# Side-chain swaps in a minibinder against a NUDIX hydrolase

The target was a NUDIX hydrolase, with the sequence: MLQFGEPRPGLNYRLRPTAFGLVFHDGKLACVRVDRGDATYYDLPGGAIDGDETEEQALVREFVEETGMAVKPFSRIAEAAQYFRKSDGEAINNRGGFWIAEYLSLDPAAKVEADHELVWLHPHTALKELRHDAHAWAVSAWLRR

The starting binder had the sequence: SDEEARAQFERVFRILVSDGMLSPDALGPSREELLQRRPGESSEAFLERIHRLIEEVIAEAFR

Predicted starting complex, target first:
């Protein structure tokens, strides 16, 4: 499994199981723009696996929460890990799969993450703009297919 | 912009090389030359050509 990010010496990075999605619809890739007030960045939709969820279940839940989009995951095309620091300083190592998912429907009222906004990016724009190298690498893996 | 197009390529190239999936010599010794807009080339044509170069290095890396 590829490991991305540069860890700071002396920090312990908490392993966080995750799932992220690659949804291609009408020539564009679904991304989220995250606005934290002091920073704006782009991620693939997805996040931490809760409780006993599978990667697929977590991905379906995260797409609804972050974008209001209903999706159906069908192909796990990559897996990777990513070191990063949360805005509160917590050191995290995300680890998990990247899934191709089918766009089913969009209900903006189902979104609950106020600081996340669905944006549709050309895949090559996403390669430049995605915050994490693991996410850009996963898009590269998808473009190869 | 031309700089924005080159930045798209450079990120992908760096990621694939640093992962060991792509040789730093990919596209040959003329790589830097390939990343410059050519005489008579529009910025739209340059961007499209850069996108094709990105897809070429991706295809090589995942071969």
């Amino acid at each position: 499994m590829l490991q991305f990010g540069e860890p700071r010496p002396g920090l312990n990075y908490r392993l966080r199981p995750t799932a992220f999605g690659l949804v291609f619809h009408d020539g564009k890739l679904a991304c989220v723009r995250v606005d934290r007030g002091d920073a704006t960045y782009y991620d693939l939709p997805g996040g931490a696996i809760d409780g006993d969820e599978t990667e697929e279940q977590a991905l379906v839940r995260e797409f609804v929460e972050e974008t209001g989009m209903a999706v159906k995951p069908f192909s796990r095309i990559a897996e990777a890990a990513q070191y990063f620091r949360k805005s509160d300083g917590e050191a995290i190592n995300n680890r998990g799969g990247f899934w191709i998912a089918e766009y089913l429907s969009l209900d903006p009222a189902a979104k609950v993450e106020a600081d996340h906004e669905l944006v549709w990016l050309h895949p090559h724009t996403a390669l430049k703009e995605l915050r994490h190298d693991a996410h850009a690498w996963a898009v590269s893996a998808w473009l190869r297919r | 912009s031309d700089e924005e197009a080159r930045a798209q390529f450079e990120r992908v190239f760096r990621i694939l090389v640093s992962d060991g999936m792509l040789s730093p010599d990919a596209l040959g010794p003329s790589r830097e030359e390939l990343l410059q807009r050519r005489p008579g080339e529009s910025s739209e044509a340059f961007l499209e050509r850069i996108h094709r170069l990105i897809e070429e290095v991706i295809a090589e890396a995942f071969r």

All structures and changes in binding described here were computed predictions, and none was confirmed by measurement.

## The contact faces of helices 1 and 3

The first variant swapped arginine 11 to asparagine and phenylalanine 62 to tyrosine. From binder helix 1, Arg11 had formed a salt bridge with the target's Asp133 and hydrogen bonds to its backbone at Leu127, Lys128 and Leu130. From helix 3, Phe62 had lain against target Trp137, Ser140, Ala141 and Arg144. The predicted verdict was strongly destabilizing for binding. No reliable complex emerged. Asparagine lacks arginine's reach and charge, and tyrosine adds a hydroxyl that may be awkward to bury, so either could have been responsible.

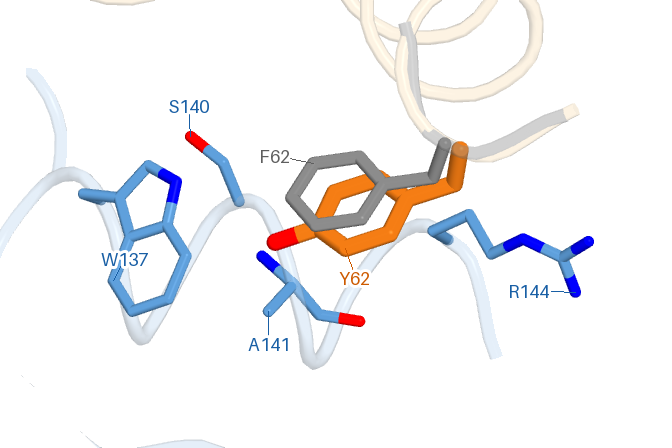
Phenylalanine 62 to tyrosine, overlaid on the earlier pose, with the old side chain gray, the new one orange, and target Trp137, Ser140, Ala141 and Arg144 blue. Each close-up shows one of several predicted models, with close polar atoms joined by dashes; the description keeps to bonds found in a majority of the models.

Glutamine 8 to threonine was paired with glutamate 55 to glutamine. Gln8 had rested on the target's His124 and Lys128, and Glu55 had hydrogen-bonded to that histidine. With these swaps, the complex was expected to form less readily. Its geometry was uncertain, but threonine, short and branched near the backbone, may have suited both the helix and its contacts less well.

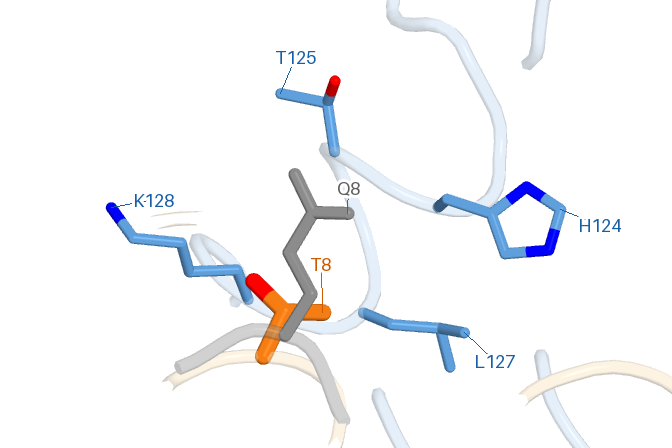
Glutamine 8 to threonine, overlaid on the earlier pose near target His124 and Lys128.

The next variant combined glutamate 4 to arginine, glutamate 55 to aspartate and phenylalanine 62 to asparagine. Glu4 had formed a salt bridge with target Lys128, while Glu55 had met target His124 and Phe62 the patch around target Trp137. Predicted affinity weakened greatly. The binder could not be placed with confidence, and the reversed charge, shortened acid and missing ring were all plausible causes.

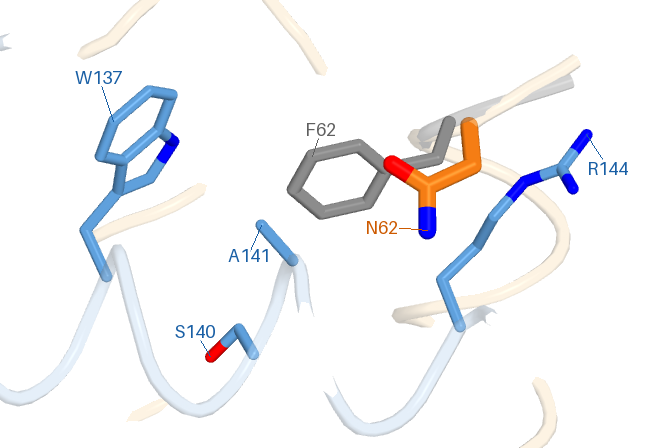
Phenylalanine 62 to asparagine, overlaid on the earlier pose near target Trp137 and Arg144.

Arginine 63 to tryptophan changed the binder's C-terminal residue, which had only grazed target Arg144. Applied alone, it yielded a much looser binder in the prediction, with no dependable pose. So faint an original contact did not explain so large a loss. The starting sequence remained the working design.

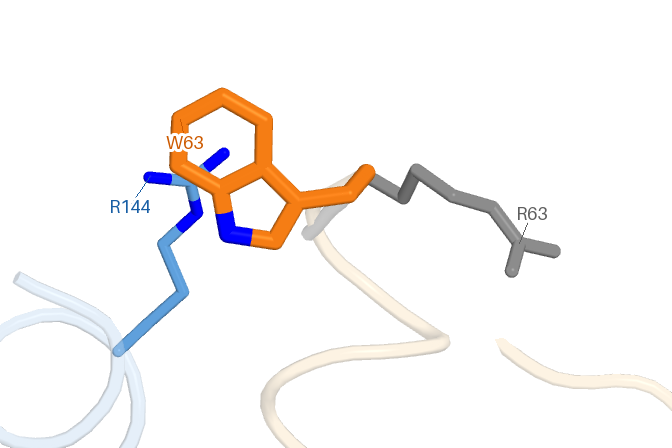
Arginine 63 to tryptophan, overlaid on the earlier pose near target Arg144.

## Helix 1 beside the target's Lys128

Glutamate 4 to glutamine, arginine 11 to tyrosine and arginine 63 to glycine came together. Glu4 and Arg11 had paired with the target's Lys128 and Asp133, respectively, and Arg63 had brushed its Arg144. The change was computed to be strongly destabilizing for binding. No trustworthy contacts could be read, although neutral residues at positions 4 and 11 could not have preserved the salt bridges.

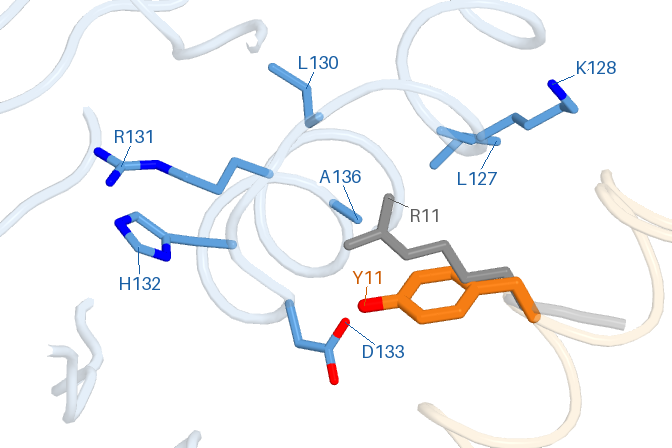
Arginine 11 to tyrosine, overlaid on the earlier pose near target Leu127, Lys128, Leu130 and Asp133.

Glutamate 4 to aspartate shortened an acid that had paired with target Lys128 while lying close to the like charge of target Glu129. After this swap, the complex was predicted to form more readily, and Asp4 entered the working design. It kept the salt bridge without the close approach to Glu129, which probably eased repulsion. The binder's Arg11 also gained a hydrogen bond to the backbone of target His132 and contact with target Ala136.

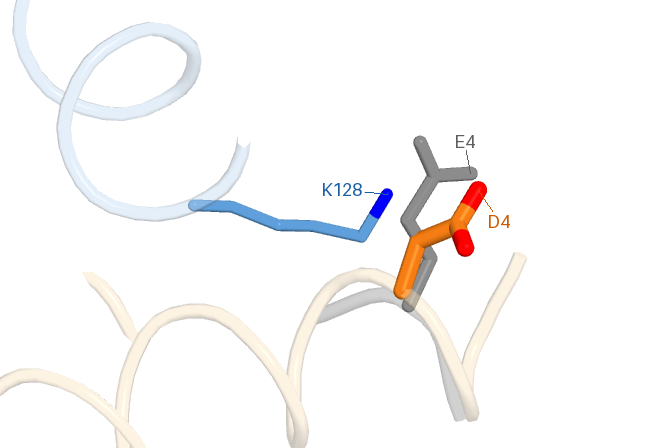
Glutamate 4 to aspartate, beside target Lys128.

## Packing along the two contact helices

Another variant swapped valine 12 to serine, arginine 14 to lysine and phenylalanine 62 to valine. On the target, Val12 had touched Leu127, Arg14 had paired with Asp133, and Phe62 had covered the Trp137 patch. Modelled affinity fell far below that of the working design. No clear binding mode was found. Since lysine retained the charge, lost nonpolar surface at positions 12 and 62 was a reasonable, unproven explanation.

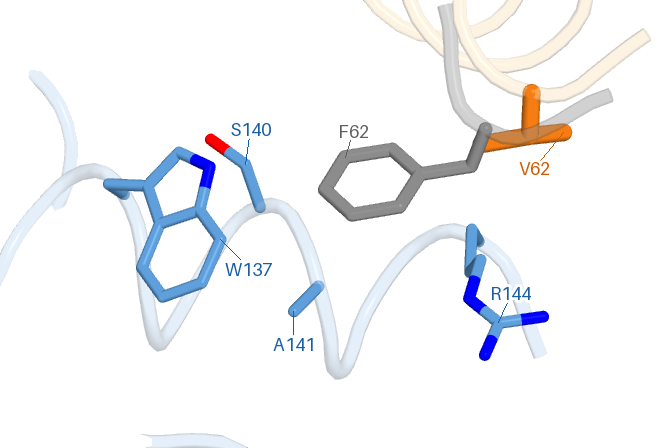
Phenylalanine 62 to valine, overlaid on the earlier pose near target Trp137 and Ala141.

Histidine 51 to alanine and glutamate 55 to asparagine altered neighboring turns of helix 3. His51 had leaned on target His124, which Glu55 by now scarcely reached. Together the swaps yielded a far looser predicted binder. Its placement was unresolved, but removing the His51 ring may have left the target's histidine poorly covered.

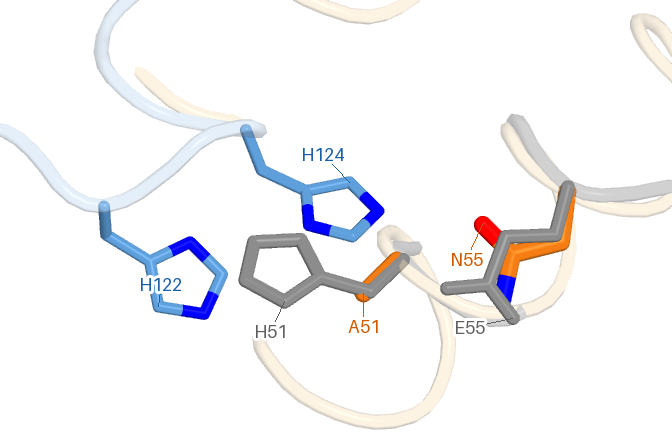
Histidine 51 to alanine and glutamate 55 to asparagine, overlaid on the earlier pose near target His122 and His124.

Valine 12 to tyrosine was combined with isoleucine 58 to arginine. Val12 had met target Leu127, and Ile58 had nestled against target Ser140, Leu143 and Arg144. The computed verdict was severely destabilizing for binding, and no convincing complex was obtained. Tyrosine may have been too bulky, while arginine would have brought a positive charge near the target's Arg144.

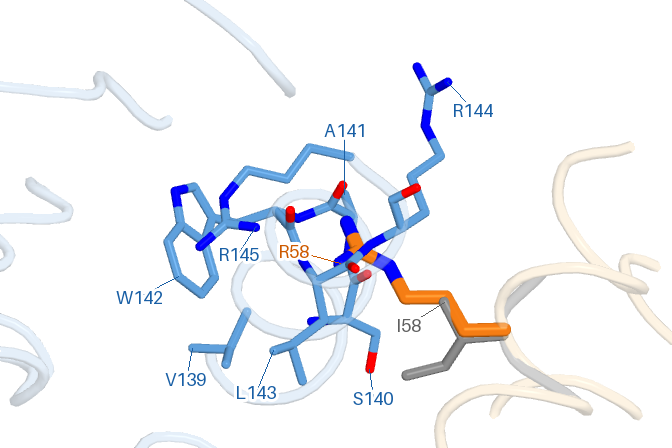
Isoleucine 58 to arginine, overlaid on the earlier pose near target Ser140, Leu143 and Arg144.

Aspartate 4 to tyrosine, glutamate 55 to tyrosine and phenylalanine 62 to leucine followed. The old residues had, respectively, paired with target Lys128, skimmed target His124 and covered the target's Trp137 patch. So altered, the binder was expected to form its complex much less readily. The pose was doubtful, but the Asp4 salt bridge was necessarily gone, and leucine may have been a poor substitute for a flat ring.

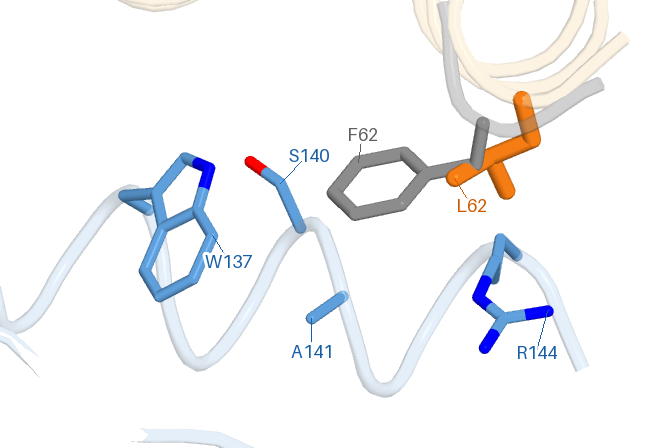
Phenylalanine 62 to leucine, overlaid on the earlier pose near target Trp137 and Ser140.

## Helix 1 and the target's N-terminal loop

The next variant carried phenylalanine 13 to tyrosine, aspartate 19 to histidine and glutamate 55 to phenylalanine. Phe13 had made no lasting target contact, Asp19 had lain against target Leu2 and Phe4, and Glu55 had grazed target His124. Predicted affinity improved greatly, and all three swaps joined the working design.

His19 stayed against target Phe4 and hydrogen-bonded to the backbone of target Gln3. Tyr13 made no regular contact, Phe55 only brushed target Leu143, and Asp4 lost its packing against target Lys128 but kept the salt bridge. The new hydrogen bond was an attractive explanation, although removing two acids might also have helped, and His19 was never tested alone.

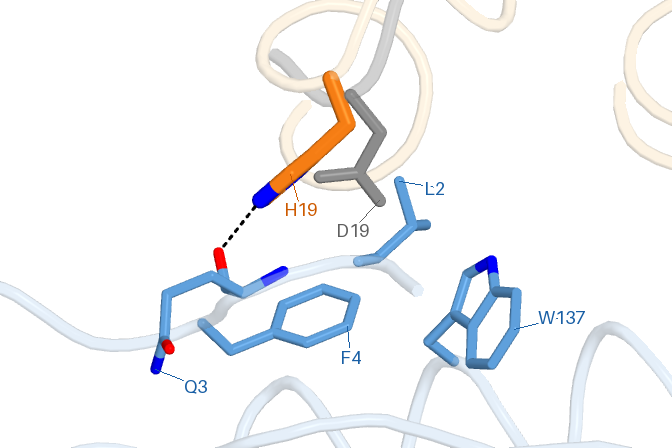
Aspartate 19 to histidine, beside target Leu2, Gln3, Phe4 and Trp137.

Tyrosine 13 to phenylalanine reversed one of those swaps, at a position without persistent target contact. It yielded a binder predicted to be about equivalent to the working design, which kept Tyr13. Phe13 likewise failed to engage the target, so the preceding gain probably came from position 19, position 55 or both.

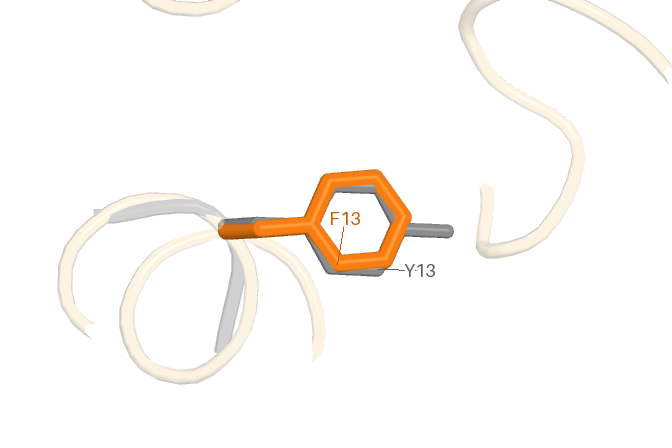
Tyrosine 13 to phenylalanine, with no target residue near enough to be drawn.

## Helix 3 against the target's Ser140 and Arg144

Isoleucine 54 to methionine accompanied isoleucine 58 to leucine. Ile54 had contacted the target's His124, and Ile58 its Ser140, Leu143 and Arg144. The pair was predicted to be destabilizing for binding. Met54 kept His124 and also reached target Leu127, but Leu58 merely skimmed Ser140 and Arg144, and the binder's Phe62 lost Ser140. Although helix 1 gained hydrogen bonds to the target backbone, they apparently did not offset the looser fit around position 58.

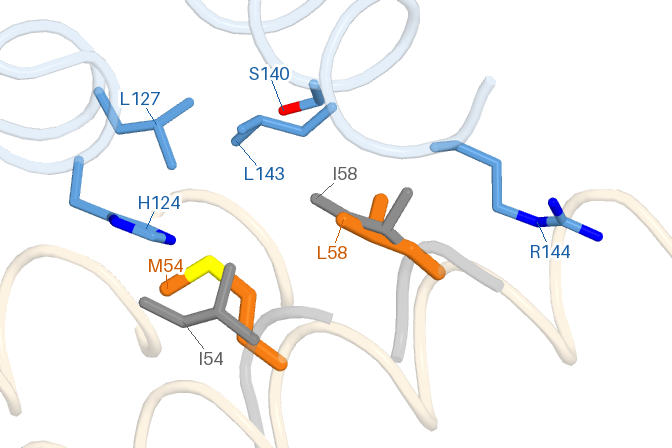
Isoleucine 54 to methionine and isoleucine 58 to leucine, beside target His124, Leu127, Ser140, Leu143 and Arg144.

Isoleucine 58 to valine and phenylalanine 62 to alanine trimmed side chains that had together covered the target helix from Trp137 to Arg144. With both swaps, the modelled complex formed less readily. Val58 no longer reached target Leu143, Ala62 retained only target Arg144, and Met21, in a binder loop, lost target Trp137. Some contacts appeared elsewhere, but the smaller residues probably buried too little nonpolar surface.

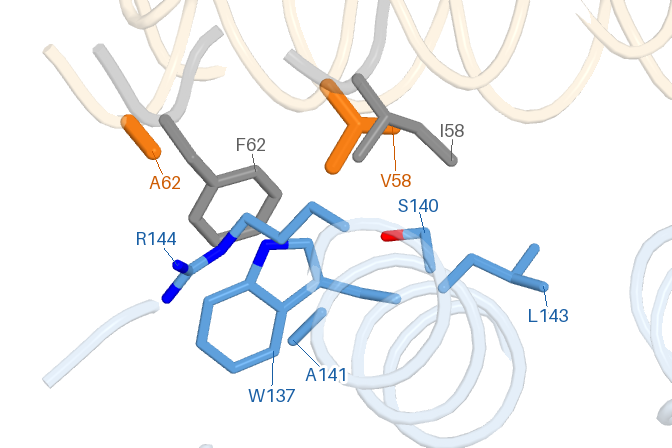
Isoleucine 58 to valine and phenylalanine 62 to alanine, beside target Trp137, Ser140, Leu143 and Arg144.

## Side chains facing the target's His124, Lys128 and Leu143

Glutamine 8 to glutamate placed a charge where a neutral amide had rested on target His124 and Lys128. This swap sharply weakened computed affinity. Glu8 touched the same residues, but the binder's Asp4 lost its salt bridge to Lys128 and simply lay against it. The added acid may have disturbed that pairing while paying a cost for shedding water at the interface.

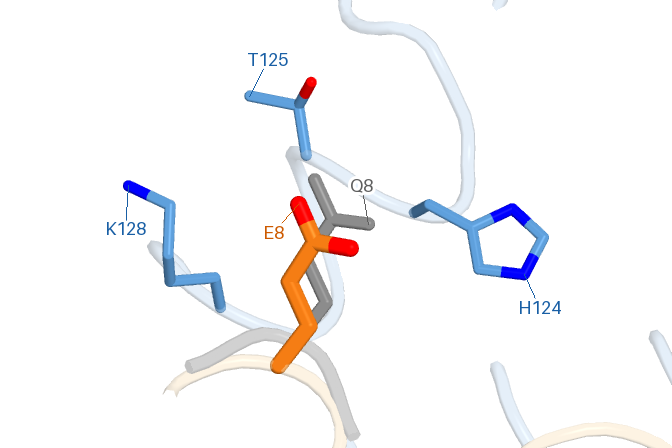
Glutamine 8 to glutamate, beside target His124, Thr125 and Lys128.

Arginine 11 to lysine preserved the charge of a residue that had paired with target Asp133 and hydrogen-bonded to the target backbone at Leu127, Lys128, Leu130 and His132. Applied to the working design, it yielded a looser predicted binder. Lys11 lost the His132 bond, the salt bridge and contact with target Ala136, while keeping the other backbone bonds. Its single amino group apparently could not span the partners served by arginine's broad guanidinium group.

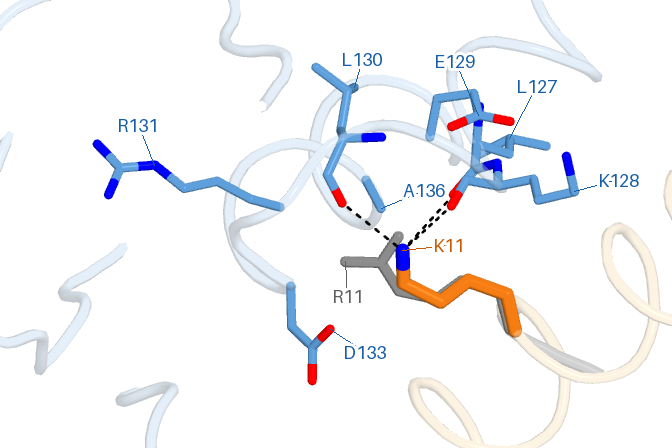
Arginine 11 to lysine, beside target Leu127, Lys128, Leu130 and Asp133.

Leucine 47 to alanine was paired with phenylalanine 55 to glutamine, both in helix 3. Leu47 had made no sustained target contact, and Phe55 had lightly touched target Leu143. The predicted verdict was stabilizing for binding, and both swaps were kept. Gln55 hydrogen-bonded to the backbone of Leu143, a plausible source of the gain, although an indirect effect of Ala47, which also lacked steady contact, could not be excluded. Gln55 had earlier appeared in a losing variant with Thr8, which suggested that the threonine or the different background had mattered there.

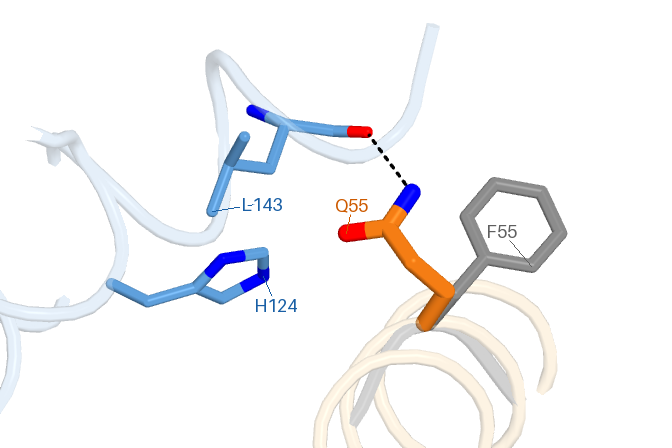
Phenylalanine 55 to glutamine, beside target His124 and Leu143.

## The interface as a whole

The best design overall had the sequence: SDEDARAQFERVYRILVSHGMLSPDALGPSREELLQRRPGESSEAFAERIHRLIQEVIAEAFR

It differed from the start by Asp4, Tyr13, His19, Ala47 and Gln55. Its interface was modelled with confidence, and its predicted binding was far better than that of the starting binder.

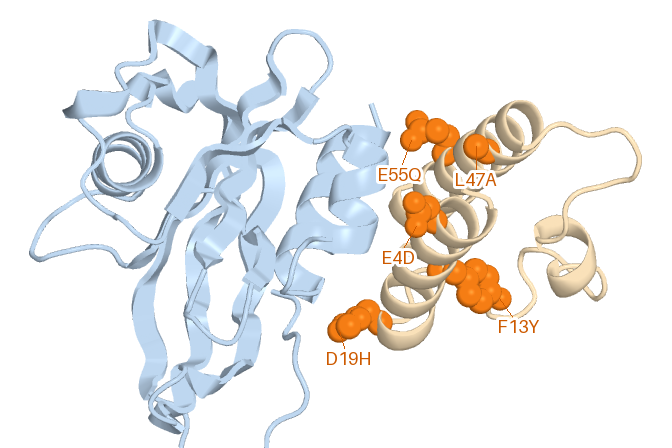
The whole final complex, with the target pale blue, the binder pale orange and the side chains that differ from the start as orange spheres.

On binder helix 1, the predictions favored arginine at position 11, where it engaged both the target backbone and target Asp133. They also favored a short acid at position 4 and neutral glutamine at position 8, both beside target Lys128. The binder's Ala7, Val12, Ile15 and nearby Met21 supplied packing, and its Arg14 also paired with Asp133, although none of these was tested alone.

On helix 3, the preferred designs kept isoleucine at position 58 and phenylalanine at position 62 against the target surface from Trp137 to Arg144, with His51 and Ile54 covering target His124. At the edges of the interface, the predictions favored variants able to hydrogen-bond to the target backbone through histidine at position 19 and glutamine at position 55. Position 13 accepted either phenylalanine or tyrosine.

The clearest choices to avoid were glutamate at position 8, lysine at position 11 and tryptophan at position 63, each of which lowered predicted affinity by itself. Every variant that replaced the binder's Val12, Ile58 or Phe62 also fared worse in the predictions, though always in company with other swaps.